A tryptophan, set in a strand between a valine and an isoleucine, was the most distinctive residue of the site on this target, a YopX protein domain-containing protein from Ruminococcus champanellensis. The binder was a 90-residue minibinder. All structures and outcomes here were computed, and no affinity was measured.

Target sequence: MQFYGVGTRFGGTDCFLDDCCKYNFWCMGNPNEKQMKLYEGINVGDILIAKKYRMKDGAAFVDVEAIGMVTDREFKHKSVPAKFTSDDIYGISVVWIKRFSDPISFSSKLSGLDFGGGKTCSIYSETSEKWIAMIEKMMKYDYPLAYDSDEDSDELVDQISSLDY

Starting binder: MIFFLVFALKNLFFDLLSMARDEKGLEDIIRRAARIFAKIQKKLNKLEEKEEDDDDDDEEEEEEEFEEEIKEALKSMKKLLKKVKKALKK

Predicted starting complex, target first:
């Protein structure tokens, strides 16, 4: 089981996450070779973390917006809006387990992301064991809201990591 | 009642994943478990969407049917977890 961070915005501003949750999918447009290799390696049961980069008062954050699980490699064009069915779009079937009305925010340092301000949909591998363990607990339990600072994010990570239901 | 049963299903599923995720030869069991969980989660998401539409009279009957479906999913997940535990005894 592998974990992937994914974007849900076309052009950096056109968010399609509501459609993903409603129609049970995720997709990306015009992937580069690295993104295509990641996409080809996705299996049923793999986890997608919908997240975005955000700046607040000079600090970089990663907002976790939703967490989903891949249900099928096949992308069923008949079951999604037509704008997601063009030849340059690579999709996958997903059940979204958690959707956060207020995104949970973490310091970008915790995610281990090389944070670029990209405007296109993207996919990347999540490899930090501490981060992955925290995402697993977030899928299983309800948690308090995220913090706005690096120190608050570290404390939240410690709190989530210590939960055991 | 539904949220308690789904919580129990989530516990079994993530226990199964935790035991099996890096083990060769268990990919088919993981795939079956994921499909069981995904089916229930999709129906839960759809049920929550209907509640926003204020269709109250049909909710009790759908809820009872869904509860029975979750109970069957729990039985199936328990069987898969037992298979994982048996496979790991080596």
């Amino acid at each position: 089981m592998q974990f992937y961070g994914v974007g849900t915005r076309f052009g950096g501003t056109d968010c399609f996450l509501d459609d993903c949750c409603k129609y049970n999918f995720w997709c990306m447009g015009n992937p580069n070779e690295k993104q295509m290799k990641l996409y080809e390696g996705i299996n049923v049961g793999d986890i997608l973390i919908a997240k975005k980069y955000r700046m607040k008062d000079g600090a970089a954050f990663v907002d976790v917006e939703a967490i989903g699980m891949v249900t099928d490699r096949e992308f069923k064009h008949k079951s999604v809006p037509a704008k997601f069915t063009s030849d340059d779009i690579y999709g996958i079937s997903v059940v979204w387990i958690k959707r956060f009305s207020d995104p949970i925010s973490f310091s970008s340092k915790l995610s281990g992301l090389d944070f670029g301000g990209g405007k296109t949909c993207s996919i990347y591998s999540e490899t930090s064991e501490k981060w992955i363990a925290m995402i697993e607990k977030m899928m299983k339990y309800d948690y308090p809201l995220a913090y706005d600072s690096d120190e608050d994010s570290d404390e939240l990570v410690d709190q989530i990591s210590s939960l055991d239901y | 009642m539904i949220f308690f049963l789904v919580f129990a299903l989530k516990n079994l599923f993530f226990d199964l994943l935790s035991m099996a995720r890096d083990e060769k030869g268990l990919e088919d069991i993981i795939r079956r478990a994921a499909r069981i969980f995904a089916k229930i989660q999709k129906k839960l998401n759809k049920l929550e969407e209907k509640e926003e539409d204020d269709d109250d009279d049909d909710e009790e009957e759908e809820e009872e049917e869904f509860e029975e479906e979750i109970k069957e999913a729990l039985k199936s997940m328990k069987k898969l977890l037992k298979k994982v535990k048996k496979a790991l005894k080596k």

The starting binder could not be placed reliably on the target. Each design made one substitution in the parent sequence, meaning the best binder up to that point.

## Design 1: p.Lys42Pro

Set against the parent sequence, p.Lys42Pro was predicted to bind less well. Neither binder had a trustworthy pose, so contacts could not explain the difference. Position 42 lay in the binder's second helix, which proline, lacking a backbone amide hydrogen, may have disrupted.

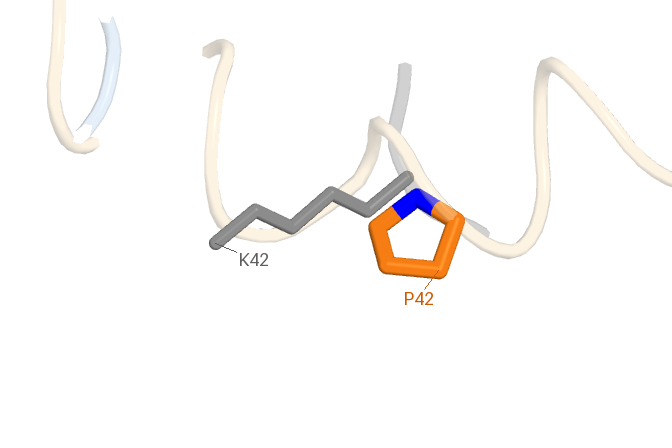
The p.Lys42Pro substitution, old side chain in gray and new in orange, with no target residue (otherwise blue) close enough to draw. The close-ups each come from a single predicted structure, whose polar contacts are dashed; the description keeps to bonds found in a majority of the models.

## Design 2: p.Leu17Met

With p.Leu17Met in place, the binder was predicted to outperform the parent sequence. A credible pose emerged, with Met17, in the first helix, resting against target Met1 and Gly45. Methionine's longer, unbranched chain may have fitted this surface more easily than leucine's. The substitution was carried forward.

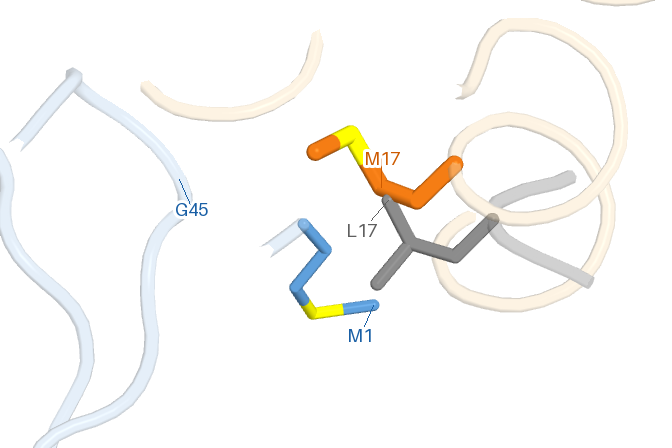
Binder p.Leu17Met with target Met1 and Gly45.

## Design 3: p.Phe7Gly

The p.Phe7Gly variant was classed as neutral for predicted affinity. Phe7, in the first helix, had leaned on target Tyr141, whereas glycine kept no consistent contact. The aromatic pairing apparently contributed little, and the parent sequence stayed.

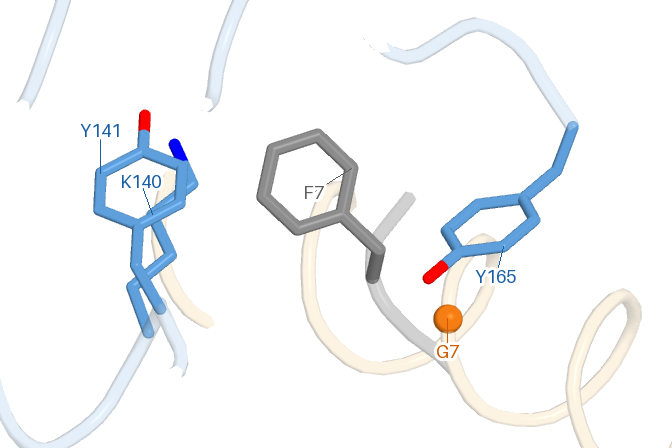
Binder p.Phe7Gly with target Lys140, Tyr141 and Tyr165.

## Design 4: p.Arg31Leu

Relative to the parent sequence, p.Arg31Leu was predicted to be detrimental to binding. Arg31, in the second helix, had only grazed target Val44, yet with leucine the pose became uncertain. So light a contact did not explain the loss, though the neighboring loop may have suited a long polar side chain better.

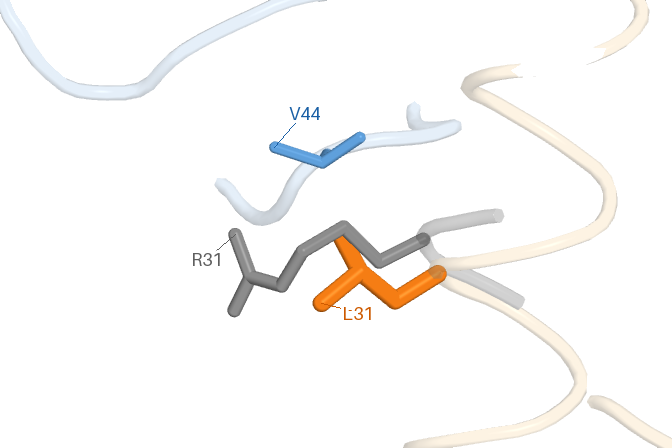
Binder p.Arg31Leu with target Val44.

## Design 5: p.Phe7Ser

Introduced into the binder, p.Phe7Ser left the modelled affinity about the same. The small hydroxyl side chain gave up the contact with target Tyr141 and found no lasting replacement. As with glycine, the ring seemed dispensable.

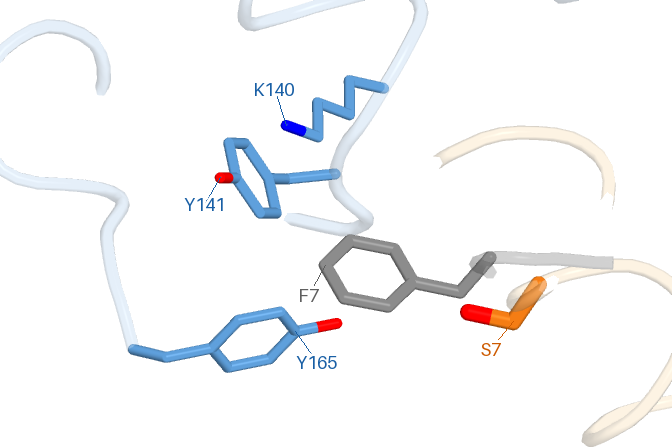
Binder p.Phe7Ser with target Lys140, Tyr141 and Tyr165.

## Design 6: p.Gln41Asn

The model estimated that p.Gln41Asn greatly diminished binding. Gln41, in the second helix, had lain across target Val95 and Ile97, on either side of Trp96; with asparagine, no reliable pose remained. Removing a methylene group probably left less nonpolar surface to offer these residues while drawing the polar amide closer to the backbone.

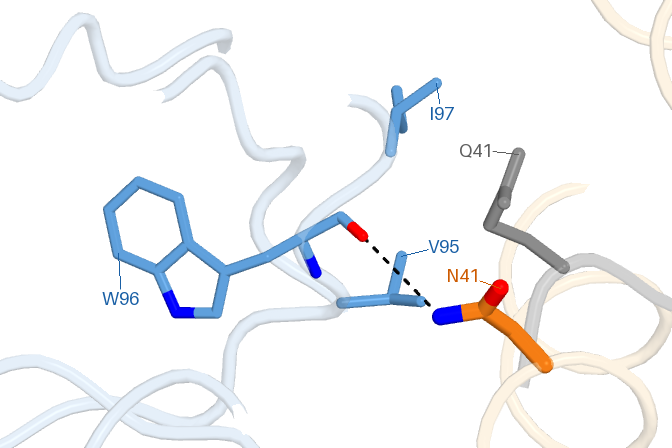
Binder p.Gln41Asn with target Val95, Trp96 and Ile97.

## Design 7: p.Phe14Tyr

Compared with the parent sequence, p.Phe14Tyr showed inferior predicted binding. Phe14, in the first helix, had nestled against target Met1, Met139 and Lys140, and the tyrosine variant could not be placed with confidence. The added hydroxyl may have been crowded, or buried without a partner, in these largely nonpolar surroundings.

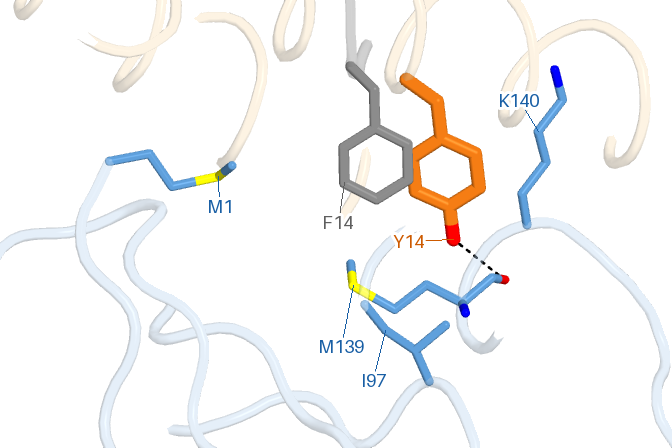
Binder p.Phe14Tyr with target Met1, Ile97, Met139 and Lys140.

## Design 8: p.Gln41Val

Carrying p.Gln41Val, the binder roughly matched the parent sequence in predicted binding. Valine kept the contact with target Val95 but not that with Ile97. A short side chain was therefore tolerated, suggesting that asparagine had suffered from being both short and polar. Gln41 was retained.

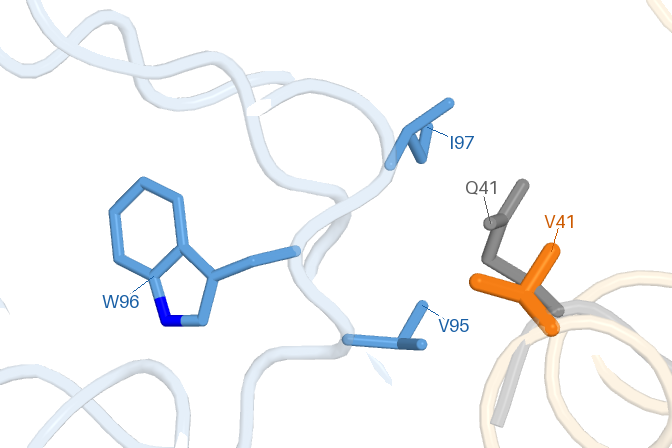
Binder p.Gln41Val with target Val95, Trp96 and Ile97.

## Design 9: p.Phe7Arg

The prediction for p.Phe7Arg was affinity-neutral. Arginine exchanged the contact with target Tyr141 for a glancing one with Lys140. Even a positive charge near that lysine carried no clear cost, consistent with a position on the rim of the interface.

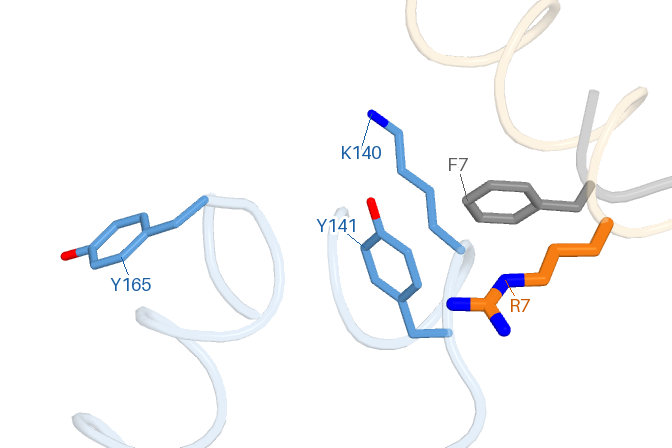
Binder p.Phe7Arg with target Lys140, Tyr141 and Tyr165.

## Design 10: p.Gln41Glu

According to the model, p.Gln41Glu was strongly detrimental to binding. The dependable pose, in which glutamine covered target Val95 and Ile97, was lost. Glutamate is nearly the same shape, so the likely cause was the cost of stripping water from a charge beside hydrophobic residues. Valine had posed no such problem.

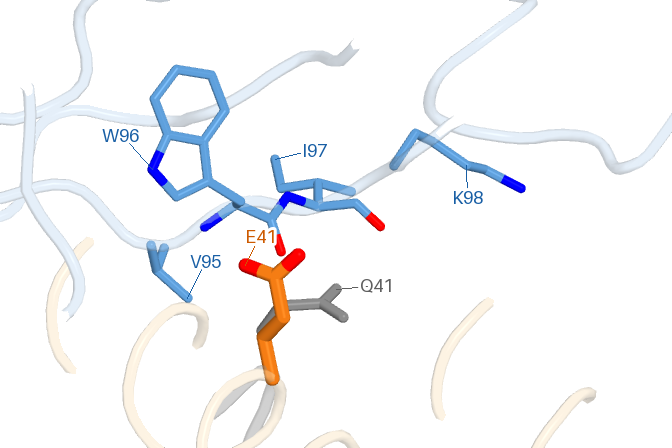
Binder p.Gln41Glu, laid onto the parent sequence's pose, with target Val95, Trp96, Ile97 and Lys98.

## Design 11: p.Ala38Gly

Introducing p.Ala38Gly improved the predicted affinity. Ala38, in the second helix, had pressed against target Thr71 and Val95, while glycine only brushed these residues and Met69. Lighter contacts did not themselves explain a gain, and glycine usually destabilizes helices, but removing the methyl group may have let the helix settle against the strands. This became the parent sequence, with Met17 and Gly38.

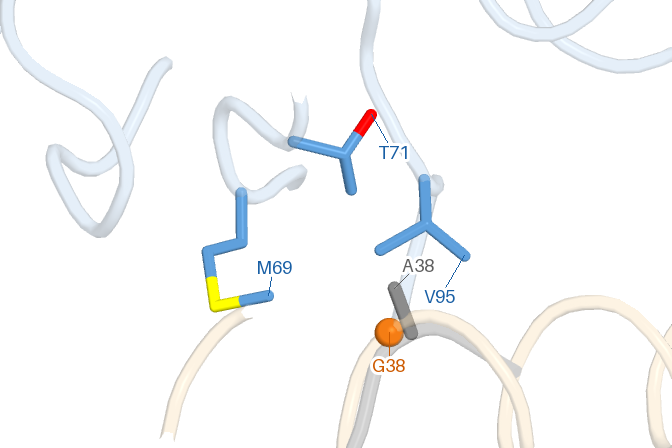
Binder p.Ala38Gly with target Met69, Thr71 and Val95.

## Design 12: p.Phe3Leu

The model estimated that p.Phe3Leu did not appreciably change binding. Near the start of the first helix, neither phenylalanine nor leucine engaged the target persistently, so the interface had little to gain or lose. Phe3 stayed.

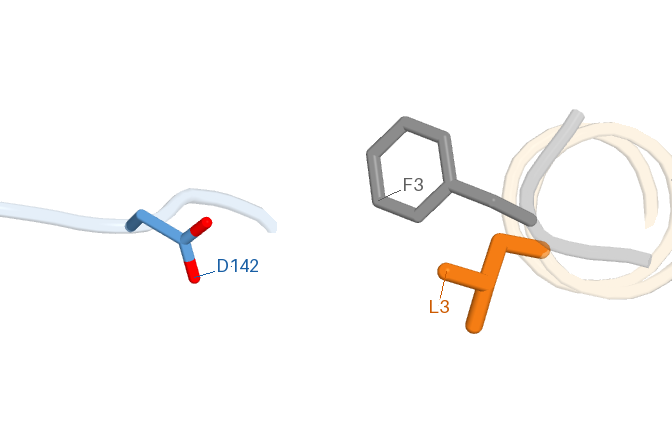
Binder p.Phe3Leu with target Asp142.

## Design 13: p.Phe7Tyr

The predicted binding of p.Phe7Tyr was indistinguishable from that of the parent sequence. In this parent, Phe7 rested on Tyr165, the target's last residue, while tyrosine held no stable contact. The ring's change of partner between parents also suggested a loose, incidental interaction.

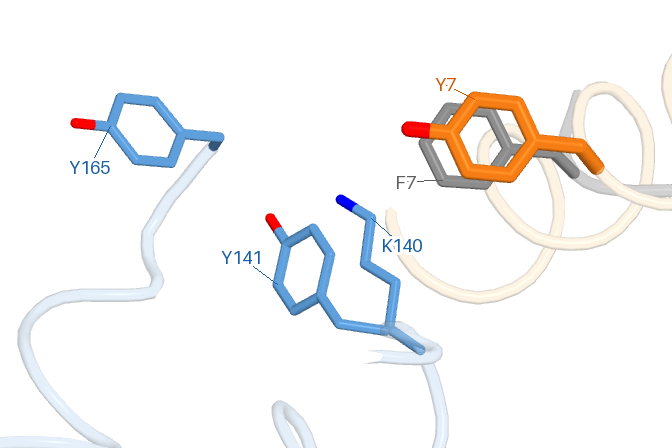
Binder p.Phe7Tyr with target Lys140, Tyr141 and Tyr165.

## Design 14: p.Phe7Leu

With p.Phe7Leu, the binder was expected to bind about as well as the parent sequence. Leucine lost target Tyr165 and just reached Lys140. An aliphatic side chain thus made no more difference than small, charged or aromatic ones had, and Phe7 remained.

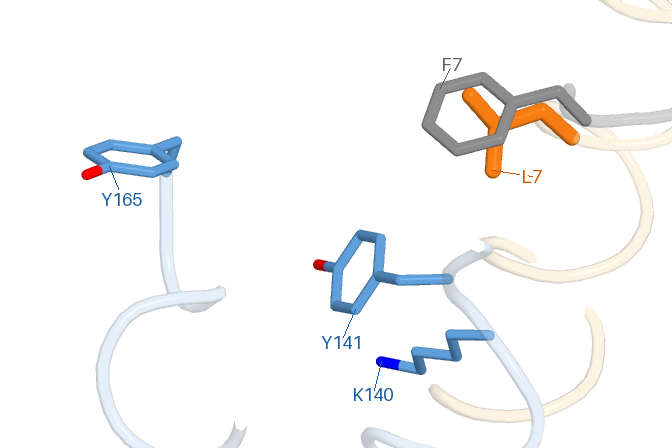
Binder p.Phe7Leu with target Lys140, Tyr141 and Tyr165.

## Design 15: p.Ile30Tyr

The p.Ile30Tyr variant was predicted to be strongly affinity-enhancing. Ile30, in the second helix, had only skimmed target Val44. Tyrosine lay against target Met1 and Gly45 and hydrogen-bonded to the Gly45 backbone. Glycine leaves its backbone accessible, which plausibly suited a flat ring with a polar tip.

The pose also shifted. Binder Met17 gained contacts with target Glu136 and Met139, and binder Arg31 moved its packing from target Val44 to Asn43. Binder Lys10 no longer sat close to the like charge of target Lys98. The benefit may have come from this reseating as well as from the new bond. Tyr30 was carried forward.

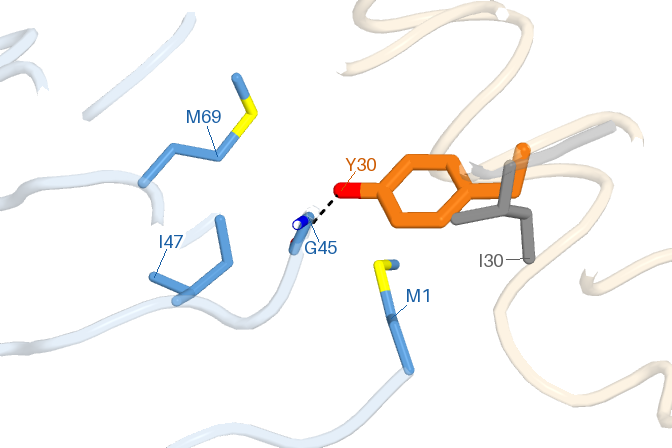
Binder p.Ile30Tyr, with the old binder laid onto the new pose, beside target Met1, Gly45, Ile47 and Met69.

## Design 16: p.Lys42Leu

Against the new parent sequence, p.Lys42Leu was predicted to be neutral for binding. Lysine had touched target Asn24, and leucine kept that contact and added Val95 without clear benefit. Both residues suit helices, which fitted the idea that proline's earlier cost arose in the backbone. Lys42 was kept.

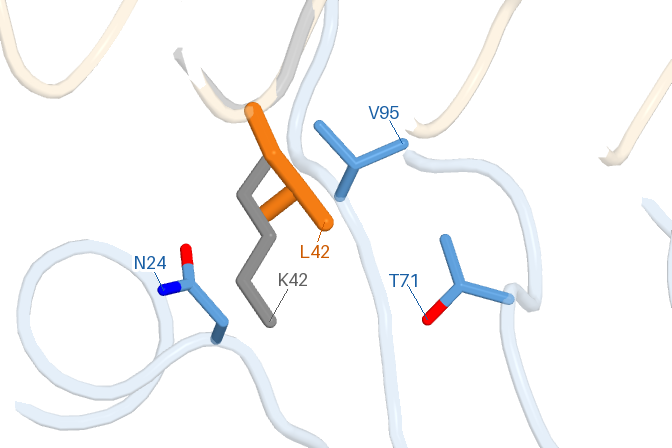
Binder p.Lys42Leu with target Asn24, Thr71 and Val95.

## Design 17: p.Glu49Gln

With p.Glu49Gln introduced, the computed affinity was essentially conserved. Glu49, farther along the second helix, had made only marginal contact with target Lys22, and glutamine lightly touched Cys21 and Lys22. Any attraction between the opposite charges was apparently too weak to matter, and the substitution was not adopted.

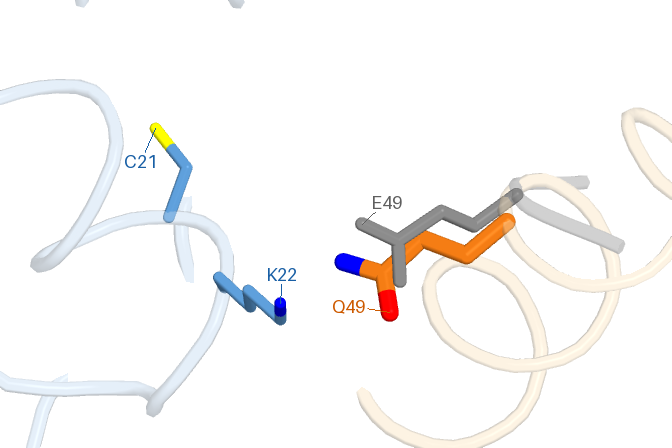
Binder p.Glu49Gln with target Cys21 and Lys22.

## The resulting binder

The best binder was design 15, which combined p.Leu17Met, p.Ala38Gly and p.Ile30Tyr. It had a confidently modelled interface and far better predicted binding than the start.

Final binder: MIFFLVFALKNLFFDLMSMARDEKGLEDIYRRAARIFGKIQKKLNKLEEKEEDDDDDDEEEEEEEFEEEIKEALKSMKKLLKKVKKALKK

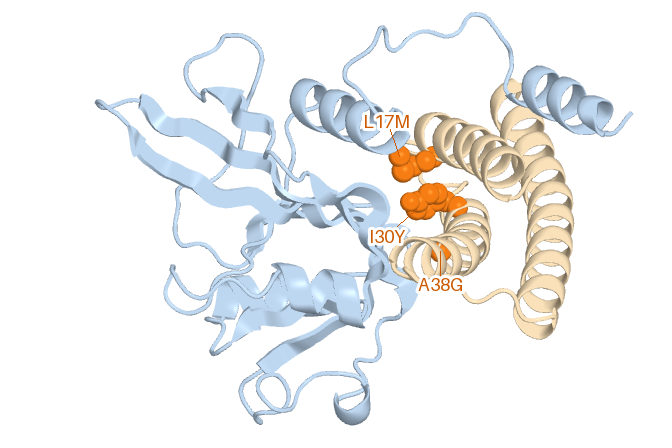
The final complex, target in pale blue and binder in pale orange, with side chains that differ from the start as orange spheres.

## What the target wanted

The predictions favored two helices covering a largely hydrophobic surface. Around target Met1, they preferred flexible methionine at binder position 17, unhydroxylated phenylalanine at 14, and tyrosine at 30, bonded to the target's Gly45 backbone. Against the strands, they favored glycine over alanine at 38, and uncharged glutamine or valine at 41, facing target Val95. Binder Phe13, Ala34 and Phe37 covered target Met69, with Phe14 and Phe37 also meeting Ile97.

Polar contacts bordered this surface. Binder Asp15 and Arg21 formed salt bridges with target Lys140 and Glu136, respectively, while binder Arg31 and Asn45 hydrogen-bonded to the backbones of target Val44 and Trp96. Of these border residues, only Arg31 was varied, so the worth of the others remained untested.

Binder positions 3, 7 and 49 were indifferent to the substitutions tried, and 42 accepted leucine. The predictions argued against proline at 42, leucine at 31, tyrosine at 14 and, most strongly, asparagine or glutamate at 41.